# Reshaping a nanobody against a cyclophilin-like domain

The surface this nanobody covers is part strand, part loop. The strands present two tryptophans, a tyrosine, a leucine and a glutamate, while the loops mix small nonpolar side chains with acids and arginines. It belongs to a cyclophilin TM1367-like domain-containing protein from Alphaproteobacteria.

Target sequence: MARIRFDFGSQTLDAILLDGPTAEAVAAALPFSAAVLTWGEEVYFEVPVKAAREPEARVVVTAGEIVYWPEGPAIAIGYGRTPISRDGEIRLAAPCNLFARAEGDVRTLATVAPGTRVTVTRLD

Starting nanobody: QLQLVESGGGLVQPGGSLRLSCEASGFVFRVLISAWYRQAPGKQRELVAFITSEDDIDYADSVKGRFTISRDNAKNTVYLQMNSLRPEDTAIYYCAKVALLRGLRLEDYWGKGTPVTVSS

Folding the sequences together gives this model.
């Protein structure tokens, strides 16, 4: 299974790519960098990846699920409540494609400030 | 930027109905979600219902079957029809929208709220 790294400078988060056309499109675009945006307990950033919204796109995710937002286009990593969350759920602003699962604790992203540069690379 | 103004709240007896309106004005690049939240005294704000720009709709379990969210894009207005009201529905009801302001920047906009009291 292919692995990728999100390098935020002060910390990294590794993830496993899942099967599917979104994961393939992300892998094909690596490496890339972007400036992070935040929205509640979510980091997201624009990516040079074009993929259609998948039929199983989700609005609610669990910690560790990493998604692609076709309208961005962007990658989003929710680690807690967003401004529209109910209860303790991680709720996204739009339906997004699940394409990867984090290998580490996504709550460490709480220290990532808006404007931080993230570099995404393939691991072997 | 968006301004959101709620109306239609008031005092109603249990079993009654109210229709809330949320009228939006101003400018954003794209509205993604329109939602109703409520907050009872001493409690956290909770999501009641939302509708996406693609007409995907969801409701809190406590209101499902009794409340209906709808949208009139020509009037820039979102509605919440509240039927079979119960005392536990008593709260200040807030309209919220999640939108792209510029580029990928997500912003959430909130109205000032409209009070609903369900009491005999």
């Amino acid at each position: 299974m292919a692995r990728i790294r999100f390098d935020f400078g002060s910390q990294t988060l590794d993830a496993i790519l899942l099967d599917g056309p979104t994961a393939e499109a992300v892998a094909a675009a690596l490496p890339f960098s972007a400036a992070v945006l935040t929205w509640g307990e979510e980091v997201y950033f624009e990516v040079p990846v074009k993929a259609a919204r998948e039929p199983e796109a989700r609005v609610v995710v669990t910690a560790g699920e990493i998604v692609y937002w076709p309208e961005g286009p962007a990658i989003a990593i929710g680690y807690g409540r967003t401004p529209i969350s109910r209860d303790g759920e991680i709720r996204l602003a739009a339906p997004c494609n699940l394409f990867a699962r984090a290998e580490g604790d996504v709550r460490t992203l709480a220290t990532v400030a808006p404007g931080t540069r993230v570099t995404v690379t393939r691991l072997d | 930027q968006l301004q959101l103004v709620e109306s239609g709240g008031g005092l109603v007896q249990p079993g009654g109905s109210l229709r809330l309106s949320c009228e939006a004005s101003g400018f954003v690049f794209r509205v993604l979600i329109s939602a109703w939240y409520r907050q009872a005294p001493g409690k956290q704000r909770e999501l009641v219902a939302f509708i996406t720009s693609e007409d995907d709709i969801d409701y809190a379990d406590s209101v499902k079957g009794r409340f209906t969210i709808s949208r009139d894009n020509a009037k820039n207005t979102v509605y919440l029809q509240m039927n079979s009201l119960r005392p536990e529905d008593t709260a200040i009801y807030y309209c919220a929208k999640v939108a792209l302001l510029r580029g990928l920047r997500l912003e959430d906009y909130w109205g000032k709220g409209t009070p609903v009291t369900v009491s005999s």

Numbering runs sequentially along each chain, not by an antibody scheme. Every structure here is a computed prediction, and every outcome is calculated from its interface rather than measured. Each variant is built on, and compared with, the working design, meaning the best so far. Swaps are always in the binder.

## 1. I33L/L100F

Q: Ile33 in CDR1 rests on the target's Ala93, and Leu100 in CDR3 on its Trp69. Does I33L/L100F do anything to binding at all?

A: Not really; the prediction is neutral, so the starting design stays. Leu33 adds the target's Ile84 and Phe100 keeps the same partner. An extra contact need not bring a gain.

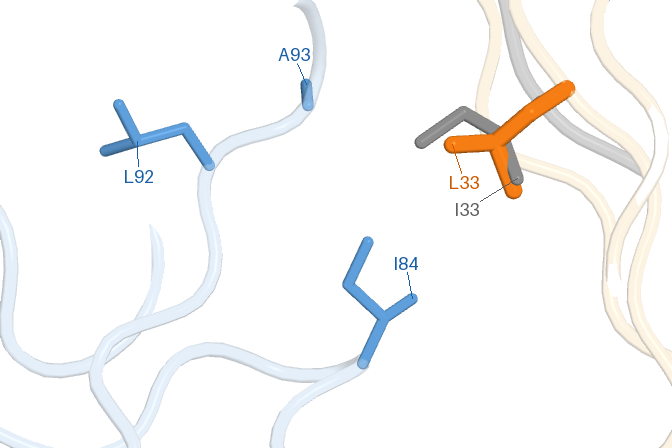
I33L beside target Ile84, Leu92 and Ala93, with the old side chain gray, the new one orange and the target's residues blue. Here and below, any dashes link polar atoms that lie close in one sampled model; the text counts only contacts that most of the models share.

## 2. L100F/L104I

Q: In CDR3, Leu100 meets target Trp69, while Leu104 touches target Glu46, Trp69 and Gly72 and makes a backbone hydrogen bond to Tyr44. Is binding impaired by L100F/L104I?

A: No, predicted binding is preserved, though neither swap is kept. Ile104 retains the bond and adds packing against target Leu37, Tyr44 and Phe45, but both swapped positions leave Trp69. Gains and losses may cancel.

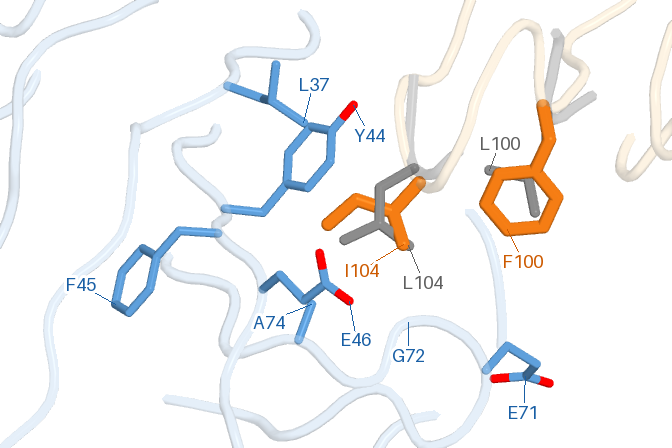
L100F/L104I with target Leu37, Tyr44, Phe45 and Glu46.

## 3. L104F

Q: Take Leu104 again, lying against target Glu46, Trp69 and Gly72. Might L104F be expected to bind more poorly?

A: No, it should bind better, and it becomes the working design. Phe104 packs against target Leu37, Tyr44, Glu46 and Gly72, giving up Trp69 and the backbone bond. The ring may cover this patch more fully, and a new salt bridge from the binder's Asp61 to target Arg86 could also help.

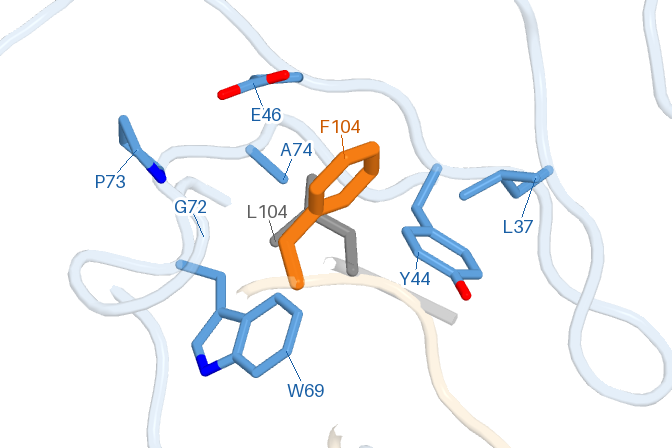
L104F among target Leu37, Tyr44, Glu46 and Gly72.

## 4. F50M/R105I

Q: Phe50 in CDR2 leans on target Arg91, and Arg105 in CDR3 on target Leu37. Any binding benefit from F50M/R105I?

A: None; the pair is a predicted liability. Met50 only grazes its partner, and Ile105 only brushes target Leu37 and Tyr44. Looser packing is a plausible cause, but neither swap can be singled out.

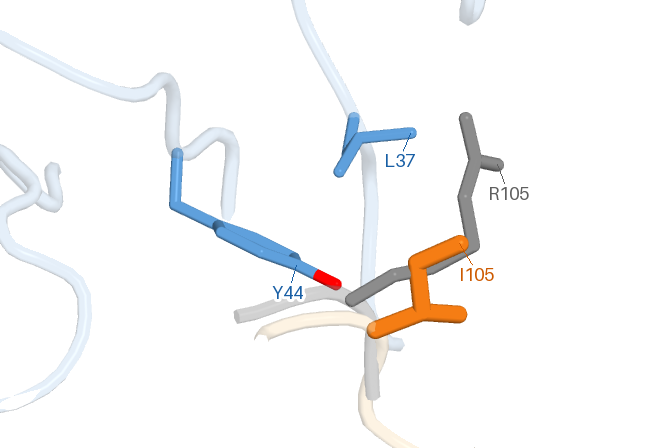
R105I beside target Leu37 and Tyr44.

## 5. F50W

Q: Suppose the binder's Phe50, against target Arg91, stays aromatic but grows. F50W: good idea or bad idea for binding?

A: Bad idea; predicted binding drops sharply. Trp50 still lies against that arginine, so the contacts don't explain the loss. Perhaps the larger ring fits awkwardly.

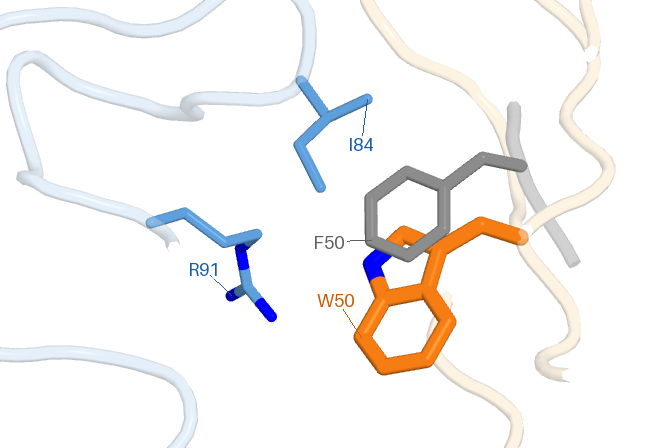
F50W with target Ile84 and Arg91.

## 6. D56E/F104P

Q: Asp56 in CDR2 has no lasting partner, while Phe104 covers target Leu37, Tyr44, Glu46 and Gly72. If we introduce D56E/F104P, should we expect the binder to improve?

A: Yes, improvement is expected, and both swaps carry forward. Glu56 just reaches target Val59, and Pro104 sits against target Glu46, Trp69 and Gly72. Proline restricts the backbone and may steady CDR3, though this variant cannot apportion the credit.

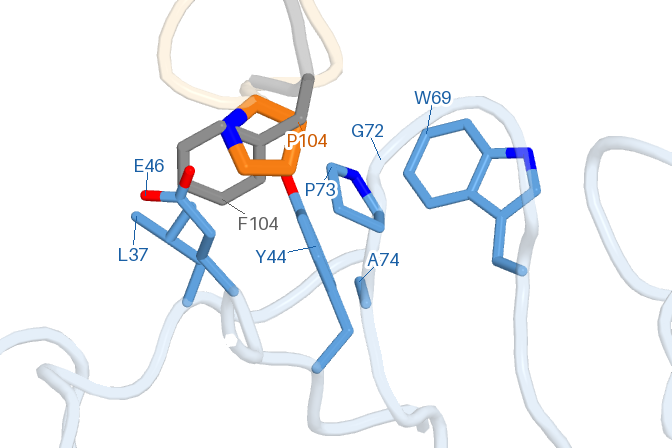
F104P among target Tyr44, Glu46, Trp69 and Gly72.

## 7. G103Y

Q: Gly103 in CDR3 makes only glancing contact with target Glu46. Does G103Y change binding at all?

A: Yes, it strengthens predicted binding and joins the working design. Tyr103 lies against target Trp69, Glu71 and Gly72, and neighboring Pro104 gains packing and a backbone hydrogen bond with target Tyr44. The binder's Leu100, meanwhile, eases off the tryptophan. The new ring probably covers surface that glycine, lacking a side chain, cannot reach.

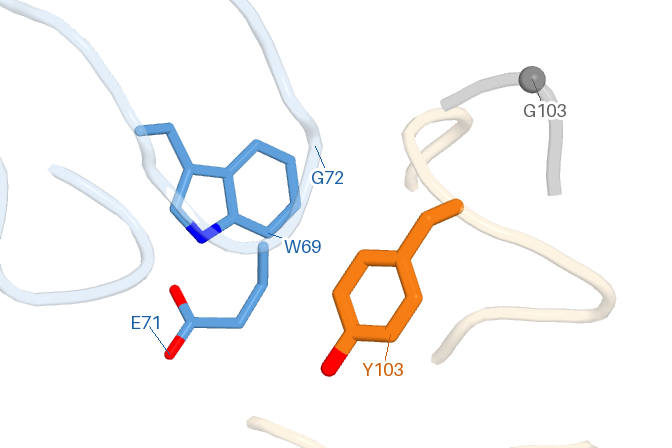
G103Y with target Trp69, Glu71 and Gly72, the old binder laid onto the new pose.

## 8. D58N/Y103G

Q: Asp58 in CDR2 forms salt bridges with target Arg86 and Arg91, and the binder's Tyr103 covers target Trp69, Glu71 and Gly72. Is binding impaired by D58N/Y103G?

A: Yes, it is predicted to be badly impaired. No reliable bound arrangement emerges, so there are no new contacts to read. A charge and a ring disappear together, and either loss could matter.

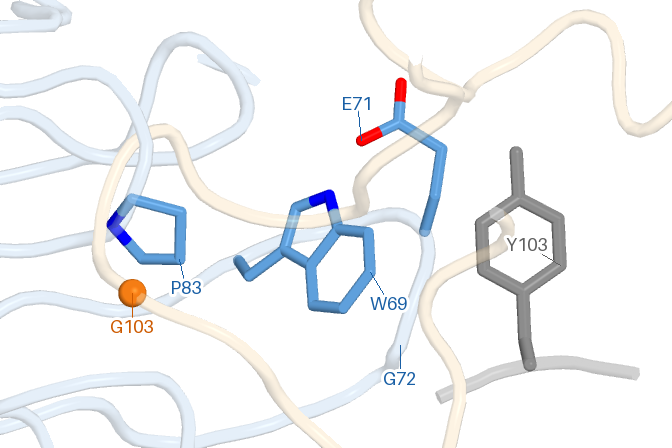
Y103G overlaid on the earlier pose, near target Trp69, Glu71 and Gly72.

## 9. D58N/L100Q

Q: The binder's Asp58 pairs with those two target arginines, while its Leu100 now only skims target Trp69. Might D58N/L100Q bind more poorly?

A: Yes, far poorer binding is expected, and the nanobody cannot be placed with confidence. Keeping its Tyr103 is apparently not enough to offset these two swaps.

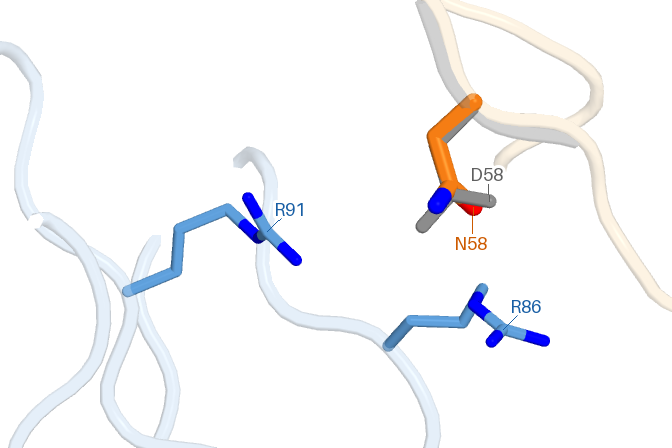
D58N overlaid on the earlier pose, beside target Arg86 and Arg91.

## 10. L100Q/Y103G

Q: Leu100 and Tyr103 in CDR3 both meet target Trp69, the first lightly and the second closely. Any benefit from L100Q/Y103G?

A: None; it is a severe predicted liability, with no trustworthy docking. The binder's Asp58 is intact, which suggests that its salt bridges cannot make up for these CDR3 changes.

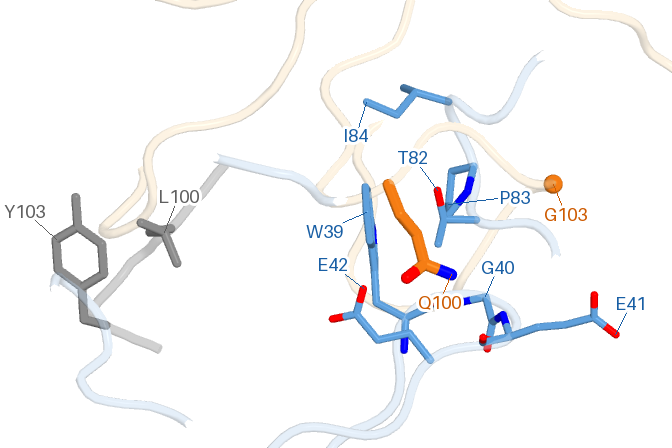
L100Q/Y103G on the earlier pose, with target Trp39, Pro83 and Ile84.

## 11. D58N

Q: Now isolate the binder's Asp58, partner to target Arg86 and Arg91. Is D58N alone a good or a bad idea?

A: A bad one; computed binding falls steeply and the placement becomes uncertain. Asparagine is nearly the same size as aspartate and can still hydrogen-bond, so the missing negative charge is the likely cause.

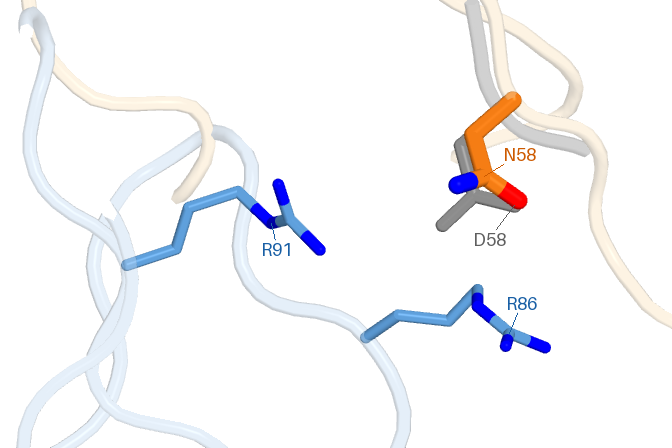
D58N with target Arg86 and Arg91, shown on the earlier pose.

## 12. L100Q

Q: The binder's Leu100 scarcely touches target Trp69. If we introduce L100Q by itself, should we expect improvement?

A: No, expect a large decline, with no dependable model of the complex. So faint a contact doesn't explain that. Leucine may support the fold of CDR3 or exclude water in a way that polar glutamine cannot, which would fit phenylalanine being tolerated in variants 1 and 2.

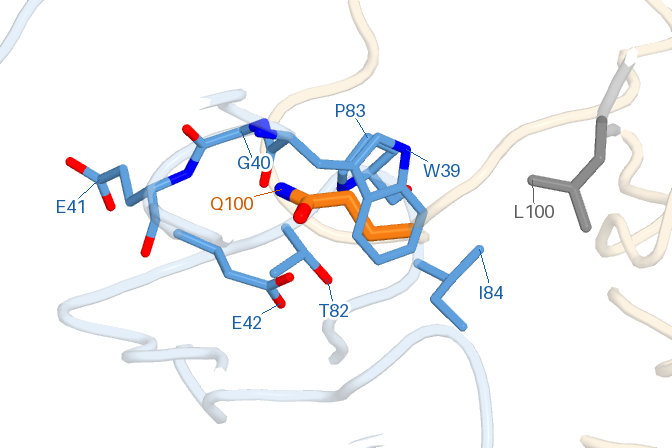
L100Q on the earlier pose, near target Trp39, Glu42 and Pro83.

## 13. S53D/L100Q

Q: Ser53 in CDR2 has no consistent target contact, and Leu100 has only its light touch on target Trp69. Does S53D/L100Q do anything to binding?

A: Yes, it greatly weakens predicted binding, leaving the orientation unresolved. L100Q does that alone, so all we learn about S53D is that it offers no rescue.

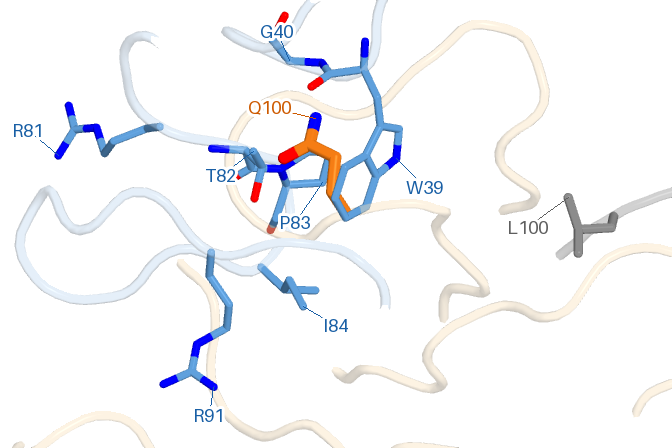
L100Q superimposed on the earlier pose, with target Trp39, Arg81, Ile84 and Arg91.

## 14. L32E

Q: Leu32 in CDR1 nestles against target Trp69. Does binding suffer with L32E?

A: Yes, severely in the prediction, which finds no convincing way to seat the binder. Burying a carboxylate against tryptophan probably costs it its water without supplying a countercharge.

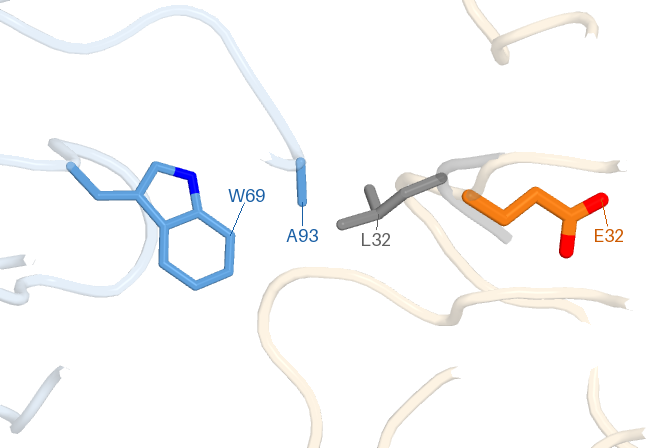
L32E on the earlier pose, beside target Trp69 and Ala93.

## 15. P104L

Q: The binder's Pro104 touches target Tyr44, Glu46, Trp69 and Gly72, with a backbone bond to Tyr44. Might P104L, restoring the starting residue, bind more poorly?

A: Yes, much poorer binding is expected. Leu104 keeps all those contacts, but the binder's Tyr103 loses target Trp69, its Phe50 loses target Ile84, and its Glu54 approaches the like-charged target Glu71. Proline's value here seems to lie in shaping the loop and so positioning other residues.

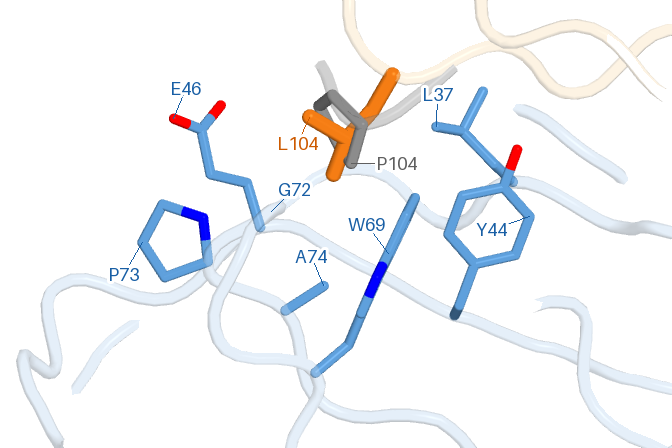
P104L among target Tyr44, Glu46, Trp69 and Gly72.

## 16. D108Y

Q: Asp108 in CDR3 hydrogen-bonds to target Trp39. Is anything gained from D108Y?

A: No, it carries a heavy predicted cost. Tyr108 rests on target Pro83, but the hydrogen bond is gone. The added packing apparently cannot replace a compact acceptor for the tryptophan's ring NH.

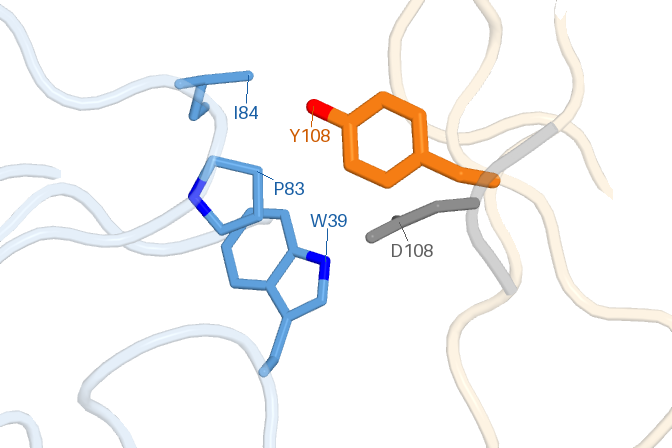
D108Y with target Trp39, Pro83 and Ile84.

## 17. E56Y/L100W

Q: The binder's Glu56 and Leu100 merely brush target Val59 and Trp69, respectively. E56Y/L100W: good idea or bad?

A: Bad; modelled binding plunges, and no credible complex results. The two bulky rings may crowd the interface, or the lost charge may matter, but their effects cannot be separated.

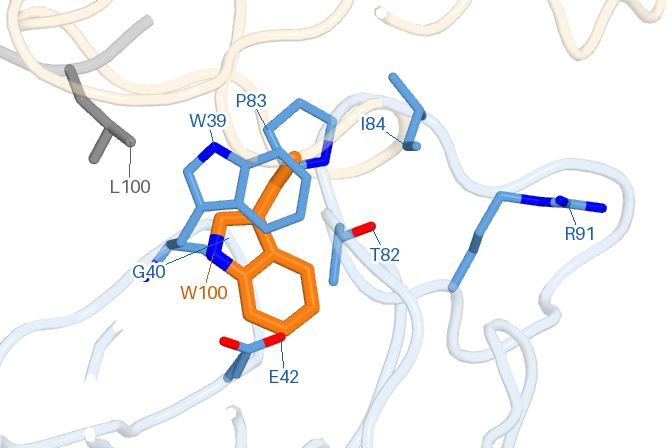
L100W on the earlier pose, near target Trp39, Pro83 and Ile84.

## 18. D58G

Q: The binder's Asp58 lies against target Arg86 and pairs with both it and Arg91. If we introduce D58G, should the binder improve?

A: No, expect a steep decline, without a well-defined placement. Glycine removes both charge and packing. Since asparagine also fares badly, charge is the likeliest common thread.

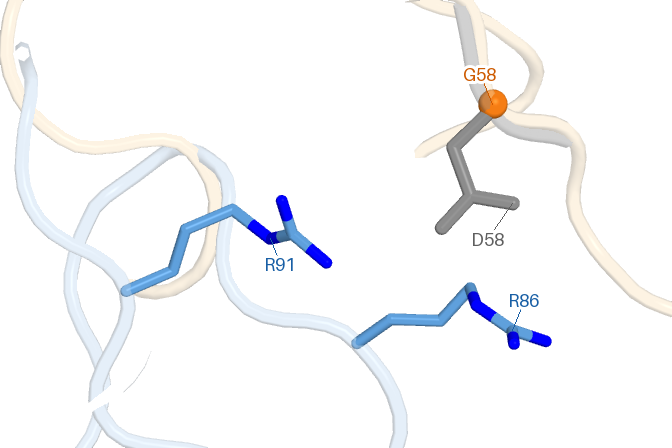
D58G on the earlier pose, beside target Arg86 and Arg91.

## What the target asks of a binder

The best design overall is variant 7, which differs from the start by D56E/G103Y/L104P. It is predicted to bind far better than the start, and its interface is modelled with confidence.

Final sequence: QLQLVESGGGLVQPGGSLRLSCEASGFVFRVLISAWYRQAPGKQRELVAFITSEDEIDYADSVKGRFTISRDNAKNTVYLQMNSLRPEDTAIYYCAKVALLRYPRLEDYWGKGTPVTVSS

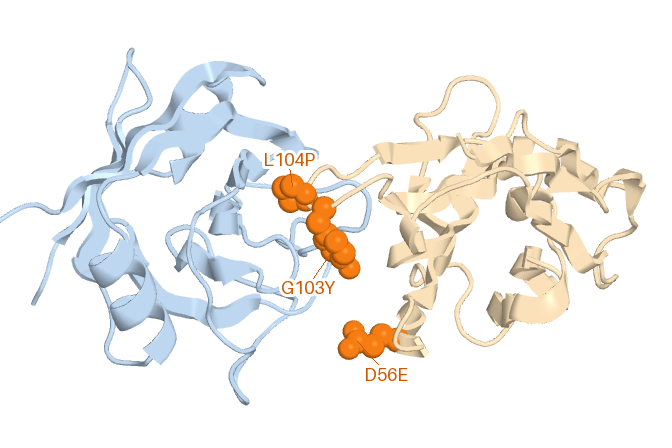
The whole final complex, with the target pale blue, the binder pale orange and the side chains that differ from the start as orange spheres.

Around the target's Trp69 and Tyr44, the predictions favor nonpolar and aromatic cover from a well-shaped loop. The binder supplies Leu32, Tyr103 and Pro104, along with Leu106, which is never varied here. Position 100 does best with a moderately sized hydrophobic side chain, despite its faint contact.

At the target's Arg86 and Arg91, they favor a negative charge at binder position 58 and phenylalanine, rather than tryptophan, at 50. At the target's Trp39, they favor a small hydrogen-bond acceptor such as the binder's Asp108. The separate value of its Glu56 remains unknown.

In the binder, the predictions argue against neutralizing Asp58, putting polar side chains at 32 or 100, returning Pro104 to leucine, and trading the hydrogen bond at 108 for bulk.